Mutating a minibinder against a phage terminase small subunit

The target was a phage terminase small subunit, or possibly one domain of it: MQNPELSAEIERLKKEFPGADENKMRALEGLIEQAACERIYLRRLNQQALISGLVKIHPDNPQIQQTLPVSGEIAKHSAALTNIMDKLMKHLAVDMDDEEDGLSDYE

The starting binder had 79 residues and four helices: SPDYSEDEVYAEVLRAAREVYAERGGGDAKEIAREAARRVRERARERGEYSDRFLRRARRFFKPFAKPKPEILDIMLTN

Backbone model:
């Protein structure tokens, strides 16, 4: 994988787990790579949507509309990203459970 | 169940964060997480509906958001 944008996203997400040992990072690596890919896909899709719009509106009757394929792809990849980020968030919370106890301002 | 599952704790924490995000029309993820944590704690104490274990676990889900760069929360709140 030779995409510098993807590599930068992967490294950015890895920084959220600074205390993870090698075994933990190996277990998370697939999720991190998937999340990075989904973010890049969504960036590209949103850029395309700025050009095409999300729907095609009939010029003579605005009530007649047709969804464009980019609309469905954005929804699919947004849902996928949400699912991946939920998993990463749960792993991050567990990692901090034993190390940063005692932030009393939340009690 | 006398104790909530991890998914139930997470869902309550995330729900509160999304409520704050919606009310403010966006904002800093760290500040949103702090207000969300306050609400979860207040709701639990006022209603007697959550155990001390639930409150300690919910606090743990907010700890990553106190970091200077809470990238994961930013993505979750903006996606």
């Amino acid at each position: 994988m030779q995409n510098p944008e993807l590599s930068a996203e992967i490294e950015r997400l890895k920084k959220e787990f600074p205390g993870a040992d090698e075994n933990k990072m190996r277990a998370l690596e697939g999720l991190i790579e998937q999340a990075a890919c989904e973010r890049i896909y969504l960036r590209r899709l949103n850029q395309q949507a700025l050009i095409s719009g999300l729907v095609k509106i009939h010029p003579d009757n605005p009530q007649i509309q047709q969804t464009l394929p980019v609309s469905g792809e954005i929804a699919k990849h947004s849902a996928a990203l949400t699912n991946i980020m939920d998993k990463l968030m749960k792993h991050l919370a567990v990692d901090m459970d034993d190390e940063e106890d005692g932030l009393s301002d939340y009690e | 169940s006398p104790d909530y599952s991890e998914d139930e704790v997470y869902a309550e924490v995330l729900r509160a964060a999304r409520e704050v995000y919606a009310e403010r029309g966006g904002g800093d993820a760290k500040e949103i997480a702090r207000e969300a944590a306050r609400r979860v704690r207040e709701r639990a104490r006022e209603r007697g509906e959550y155990s001390d274990r639930f409150l300690r676990r919910a606090r743990r889900f907010f700890k990553p958001f106190a970091k200077p760069k809470p990238e994961i929360l930013d993505i979750m709140l903006t996606n």

The site lay along a target helix bearing Met85, Met89, Leu92 and Ala93, whose nonpolar side chains met the binder's third and fourth helices. Beside them, target Asp86 and Lys90 paired with the binder's first helix, while the target's acidic tail, including Tyr106, ran past the second and third.

All structures here were computed, so every effect on binding is a prediction and none is a measurement. Each trial was compared with the template, meaning the best design up to that point.

The first trial made M76D in helix 4, and with this mutation in the sequence, predicted affinity was lower. Binder Met76 had rested against target Met85, but the variant could not be placed reliably on the target. A short, charged aspartate was probably a poor partner for that nonpolar surface.

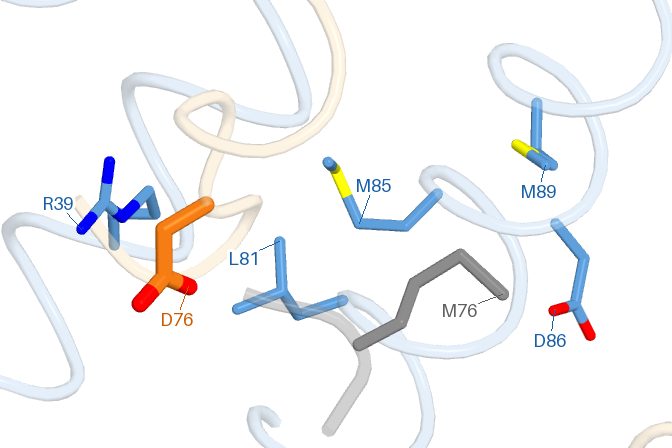
M76D near target Met85 and Met89, with the variant laid onto the earlier pose, the old side chain gray, the new one orange and target residues blue. Only one of the repeated predictions is pictured each time, with dashes for its possible hydrogen bonds; the text follows the consensus of the predictions, so the two can differ.

The second trial made P64L in helix 3, and the variant was predicted to bind far better. The binder's proline had touched target Leu92 and Met96; leucine kept these and reached Met89 and Ala93 too. Binder Arg60 gained hydrogen bonds to the target backbone, although some contacts with target Glu16 disappeared. Leucine probably filled the hydrophobic patch more completely, and it may also have steadied the helix by restoring the backbone NH that proline lacks. This became the template.

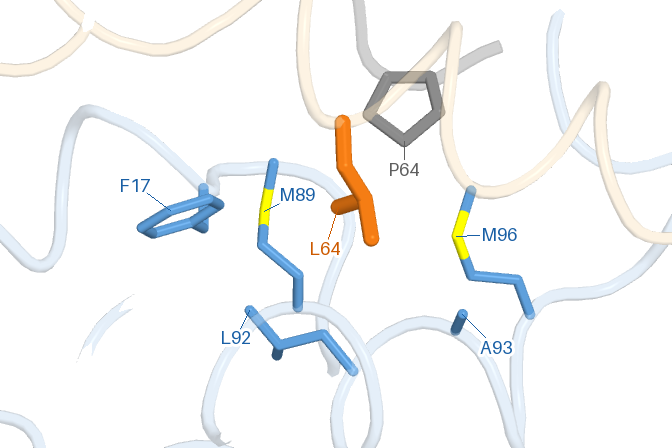
P64L with target Phe17, Met89, Leu92, Ala93 and Met96.

The third trial made A33T in helix 2, which according to the structural model greatly decreased binding. Alanine had only grazed target Tyr106, whereas threonine packed against it, and binder Ile75 lost touch with target Ser78. These contacts did not explain so large a loss; possibly the beta-branched threonine fitted its helix badly. Ala33 stayed.

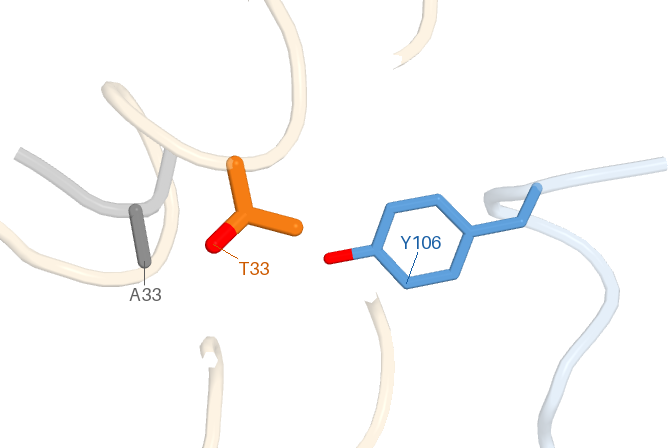
A33T beside target Tyr106.

The fourth trial combined the loop mutations P68L, K69P and N79Q, which the model said likely enhanced binding. Binder Leu68 settled against target Met89, which the proline had scarcely reached, and Pro69 touched target Glu16 as the lysine had. Gln79 lay against target Ser78 and Thr82, where the template's asparagine had no lasting contact. The added packing may have outweighed the loss of binder Glu71's salt bridges to target Arg39 and Arg43. All three mutations entered the template, their separate contributions unknown.

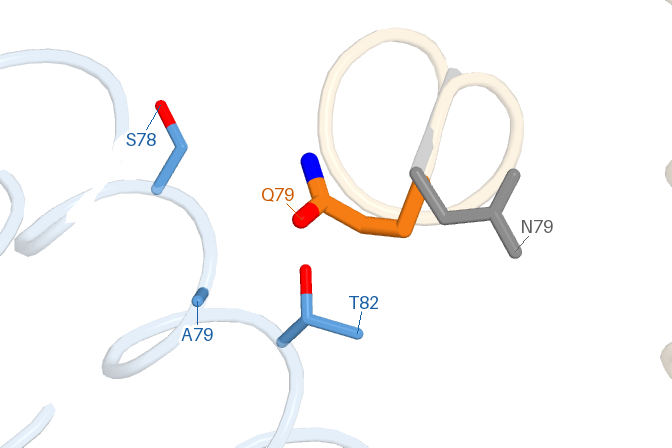
N79Q with target Ser78, Ala79 and Thr82.

The fifth trial applied R41Q, R60M, K67T and L68E, and predicted binding went down sharply. The variant had no dependable bound structure. In the template, binder Arg41 had held target Glu107, Lys67 had touched Pro18, and Leu68 had covered Met89. Binder Arg60 had bonded to the backbone of target Ala93, Val94 and Met96 and paired with Asp98. Removing positive charge near an acidic tail and putting a carboxylate beside methionine were both plausible causes. The template was unchanged.

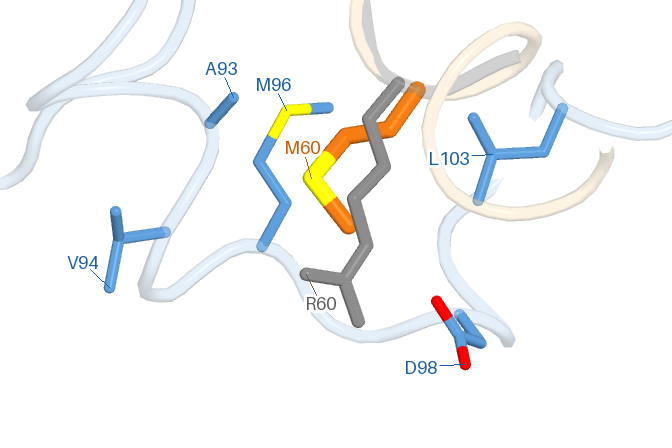
R60M, with the variant laid onto the earlier pose, near target Ala93, Val94, Met96, Asp98 and Leu103.

The sixth trial made Y10F, L64W and A66L, and with these in the sequence, computed affinity was much lower. Lacking the tyrosine hydroxyl, binder Phe10 lost the hydrogen bond to target Asp86 and touched only Lys90. Trp64 left target Pro18, Leu92 and Ala93 for Glu16, Phe17 and Met85, suggesting that it was too bulky for leucine's place. Leu66 lost the contact alanine had made with target Tyr106. None was kept.

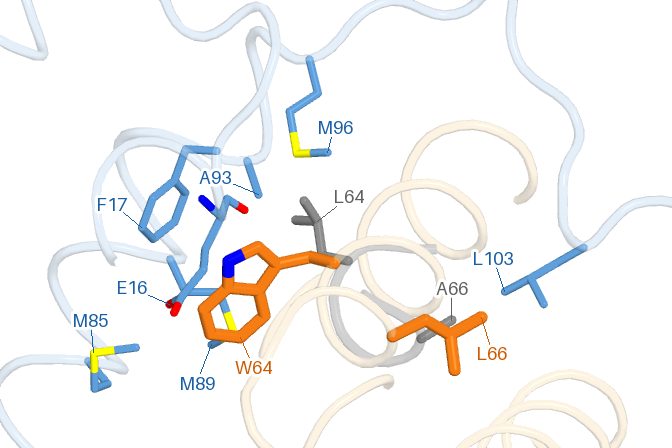
L64W and A66L with target residues including Glu16, Phe17, Met85, Met89 and Met96.

The seventh trial made E12I, R45E, E71D and I75V, and this variant was expected to bind better. In helix 4, binder Asp71 formed a salt bridge with target Arg39, which the longer glutamate had only brushed in the template. Val75 kept isoleucine's contacts with target Ser78 and Leu81. Binder positions 12 and 45 had no persistent target contact before or after. The salt bridge was the most visible explanation, though it was not tested alone. All four joined the template.

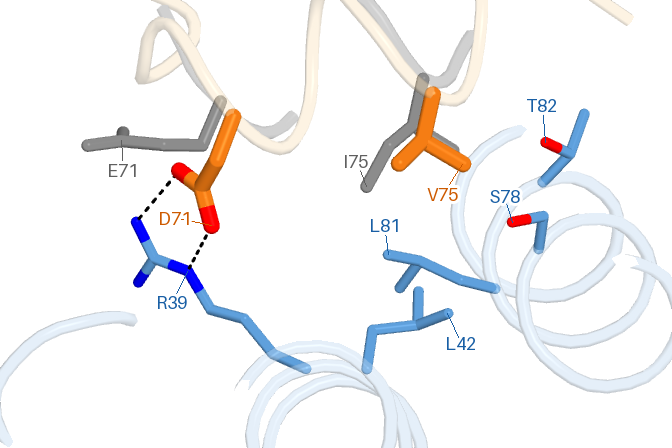
I75V and E71D with target Arg39, Leu42, Ser78, Leu81 and Thr82.

The eighth trial made E6L, R41K, F61N and K63R, which according to the model left binding about the same. Binder Asn61 gave up most of phenylalanine's packing on target Met89, Lys90 and Ala93, while Arg63 added contacts with target Asp97 and Asp101. Lys41 held target Glu107 where arginine had held Tyr106, and position 6 remained peripheral. Gains along the tail may have offset the lost packing. The template stood.

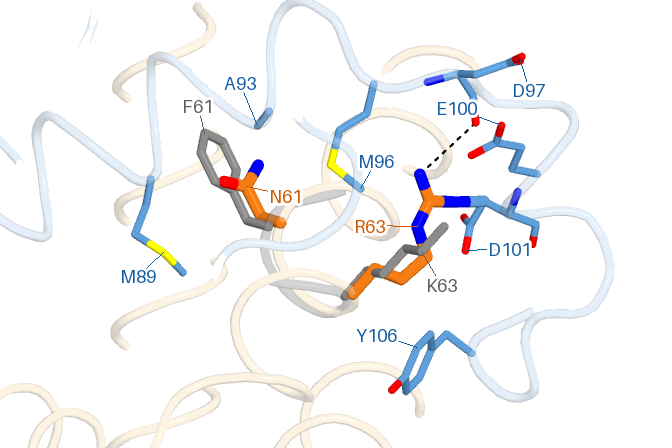
K63R and F61N with target residues including Met89, Ala93, Met96, Asp97 and Asp101.

The ninth trial made L55G in helix 3, which from what the model said likely had little effect on binding. Neither side chain made a steady target contact. Binder Arg60 lost some backbone hydrogen bonds, while Lys63 gained one to target Glu99, perhaps an even exchange. Leu55 was retained.

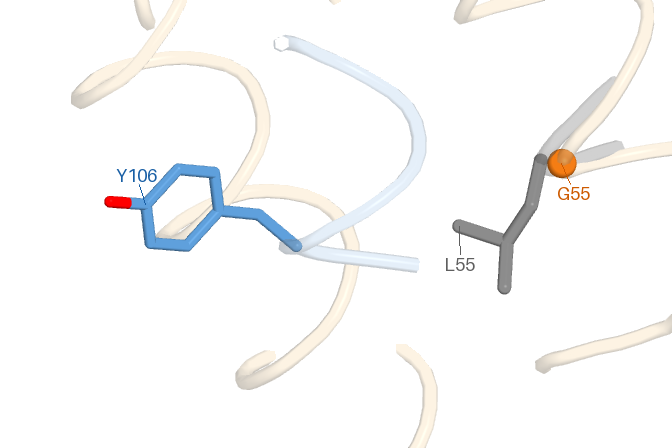
L55G with target Tyr106.

The tenth trial applied A37W, R59V, D71Q and Q79F, and modelled binding dropped steeply. Binder Trp37 gained a contact with target Leu103, but Val59 lost arginine's salt bridge to Asp101 and its hydrogen bond to the Leu103 backbone. Binder Gln71 offered target Arg39 a neutral hydrogen bond in place of a salt bridge, and Phe79 kept target Ser78 but lost Thr82. The added nonpolar bulk apparently did not compensate for the lost polar pairings, and the variant was dropped.

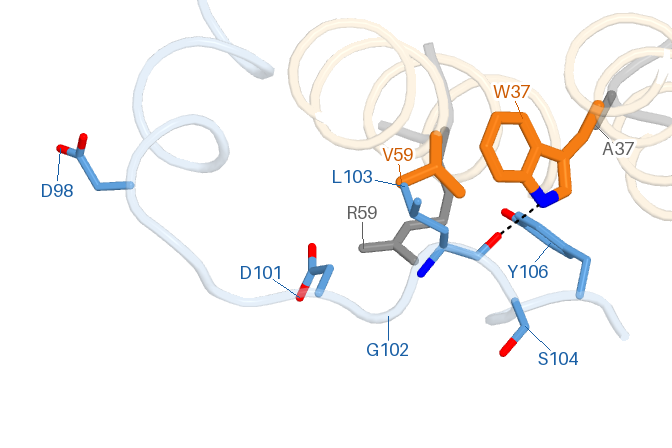
R59V and A37W with target residues including Asp101, Leu103 and Tyr106.

The eleventh trial made Y10F, D52A and Q79M, after which predicted affinity was lower. Binder Phe10 again lacked the hydrogen bond to target Asp86, and binder Asp7 came close to that like charge. Met79 exchanged target Ser78 and Thr82 for Ala79, while position 52 stayed off the interface. A second loss involving Y10F suggested that the hydroxyl mattered, though other mutations accompanied it both times. The template was kept.

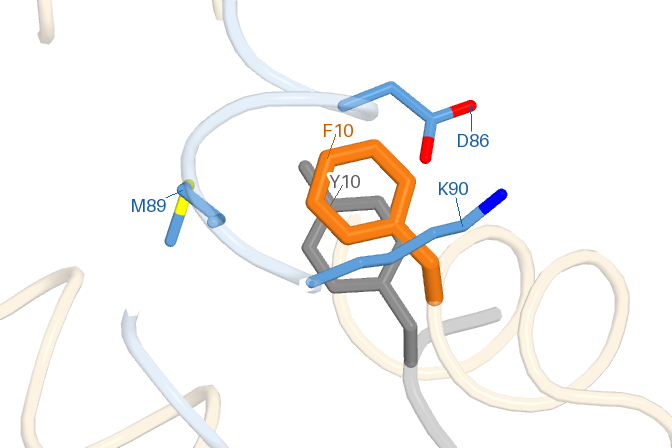
Y10F with target Asp86, Met89 and Lys90.

The twelfth trial made D7E, R59Q and F61Y, and the variant was predicted to bind about equally well. Binder Glu7 preserved the salt bridge to target Lys90, and Tyr61 preserved phenylalanine's packing. Gln59 lost the salt bridge to target Asp101 but bonded to the Gly102 backbone and lay against Leu103. Position 59 therefore seemed able to do without its charge when a polar side chain still held the tail. None was adopted.

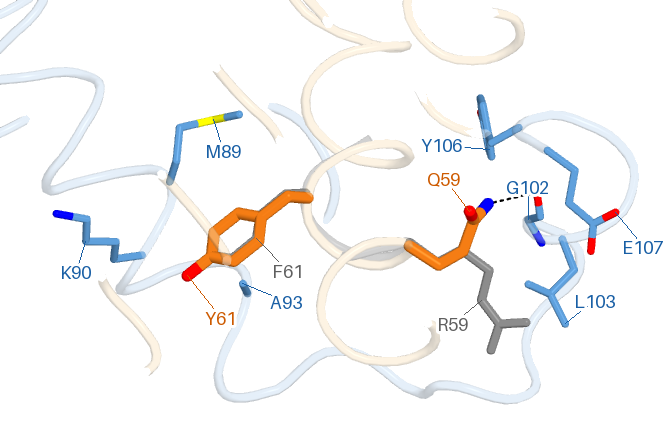
R59Q and F61Y with target residues including Met89, Lys90, Ala93, Gly102 and Leu103.

The thirteenth trial made L14V, R41M and F61Q, which in the structural model left binding essentially unaffected. Binder Val14 lost a marginal contact with target Asp86, and Met41 let go of target Tyr106. Gln61 replaced aromatic packing with a hydrogen bond to the backbone of target Met89. Binder positions 41 and 61 thus appeared more tolerant than their contacts implied. The template did not change.

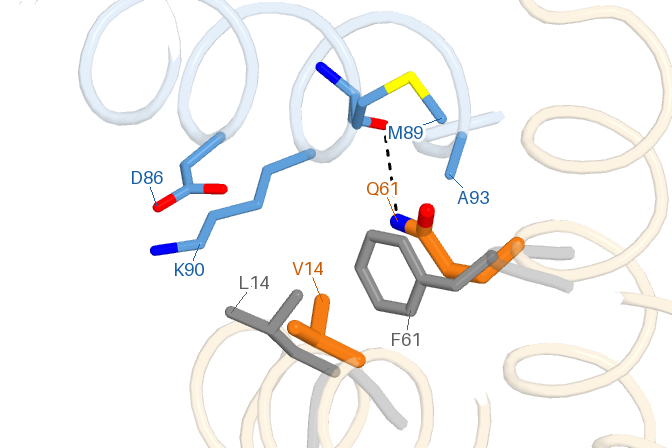
F61Q and L14V with target Asp86, Met89, Lys90 and Ala93.

The fourteenth trial made Y10W, L64I, L68M and D71T, which the model said likely diminished binding greatly. Binder Trp10 kept tyrosine's contacts, including the hydrogen bond. However, Ile64 no longer reached target Ala93, Met68 moved from target Met89 to Met85, and Thr71 lost the salt bridge to target Arg39. Side-chain shape, the missing charge or both could have been responsible. All four were discarded.

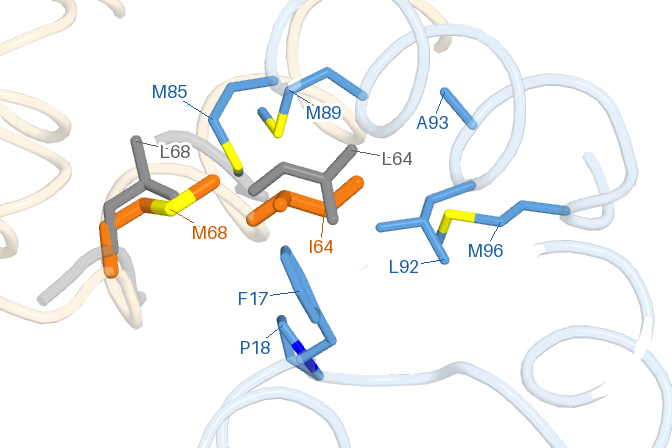
L64I and L68M with target residues including Met85, Met89, Leu92 and Ala93.

The fifteenth trial applied A17L in helix 1, and predicted binding stayed about flat. Neither residue made lasting contact with the target, which probably explained the indifference, although binder Lys63 gained a contact with target Leu103. Ala17 remained.

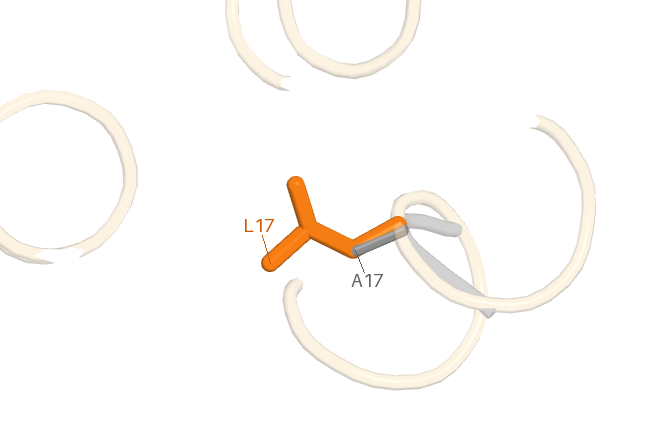
A17L, with no target residue close enough to be drawn.

The sixteenth trial made R60F, K67H, V75I and Q79I, and with these in place, computed affinity was lower. Binder Phe60 packed against target Met96, Asp98 and Leu103, but could supply neither arginine's hydrogen bonds to the backbone nor its salt bridge. Ile79 lost glutamine's contacts, while His67 and Ile75 kept those of their predecessors. The changes at binder positions 60 and 79 were therefore the likelier causes, and the template stood.

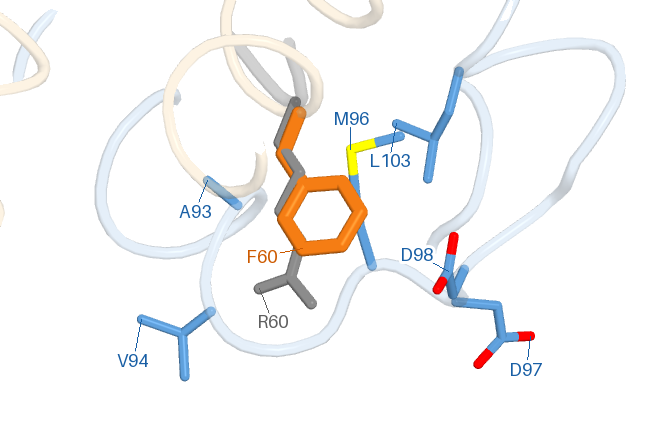
R60F with target Ala93, Val94, Met96, Asp97, Asp98 and Leu103.

The best design overall came from the seventh trial and carried E12I, R45E, P64L, P68L, K69P, E71D, I75V and N79Q. It had a confidently modelled interface and was predicted to bind far better than the starting binder: SPDYSEDEVYAIVLRAAREVYAERGGGDAKEIAREAARRVRERAEERGEYSDRFLRRARRFFKLFAKLPPDILDVMLTQ

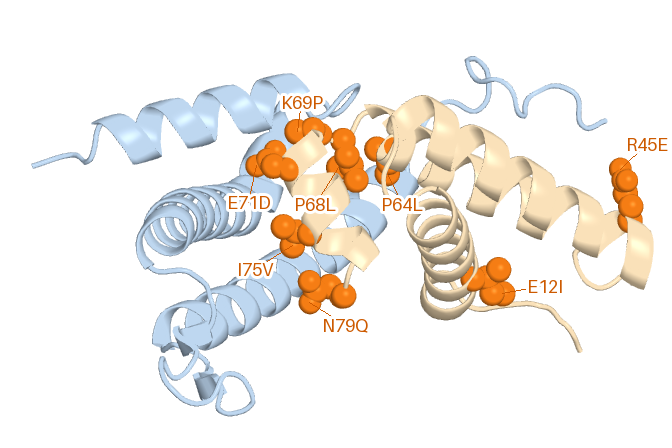
The final complex, with the target pale blue, the binder pale orange and side chains that differ from the start shown as orange spheres.

For this target, the predictions favored a closely fitted nonpolar core over target Met85, Met89, Leu92, Ala93 and Met96. Leucine at binder position 64 had the clearest support, and methionine was preferred to aspartate at 76. Binder Phe65, Leu68 and Ile72 completed that core.

Around it, the predictions favored polar side chains with specific partners: binder Tyr10 for target Asp86, Arg60 for the backbone at the helix end and for Asp98, Asp71 for Arg39, and Gln79 for Ser78 and Thr82. These preferences were less certain because they came from combined mutations. Binder Asp7 and Arg59 supplied further salt bridges but accepted glutamate and glutamine, respectively, and positions 17, 41, 55 and 61 also tolerated change.

The predictions argued against threonine at binder position 33 and, more tentatively, against acidic residues in the core, tryptophan or isoleucine at 64, and nonpolar replacements for the polar side chains at 60 and 79.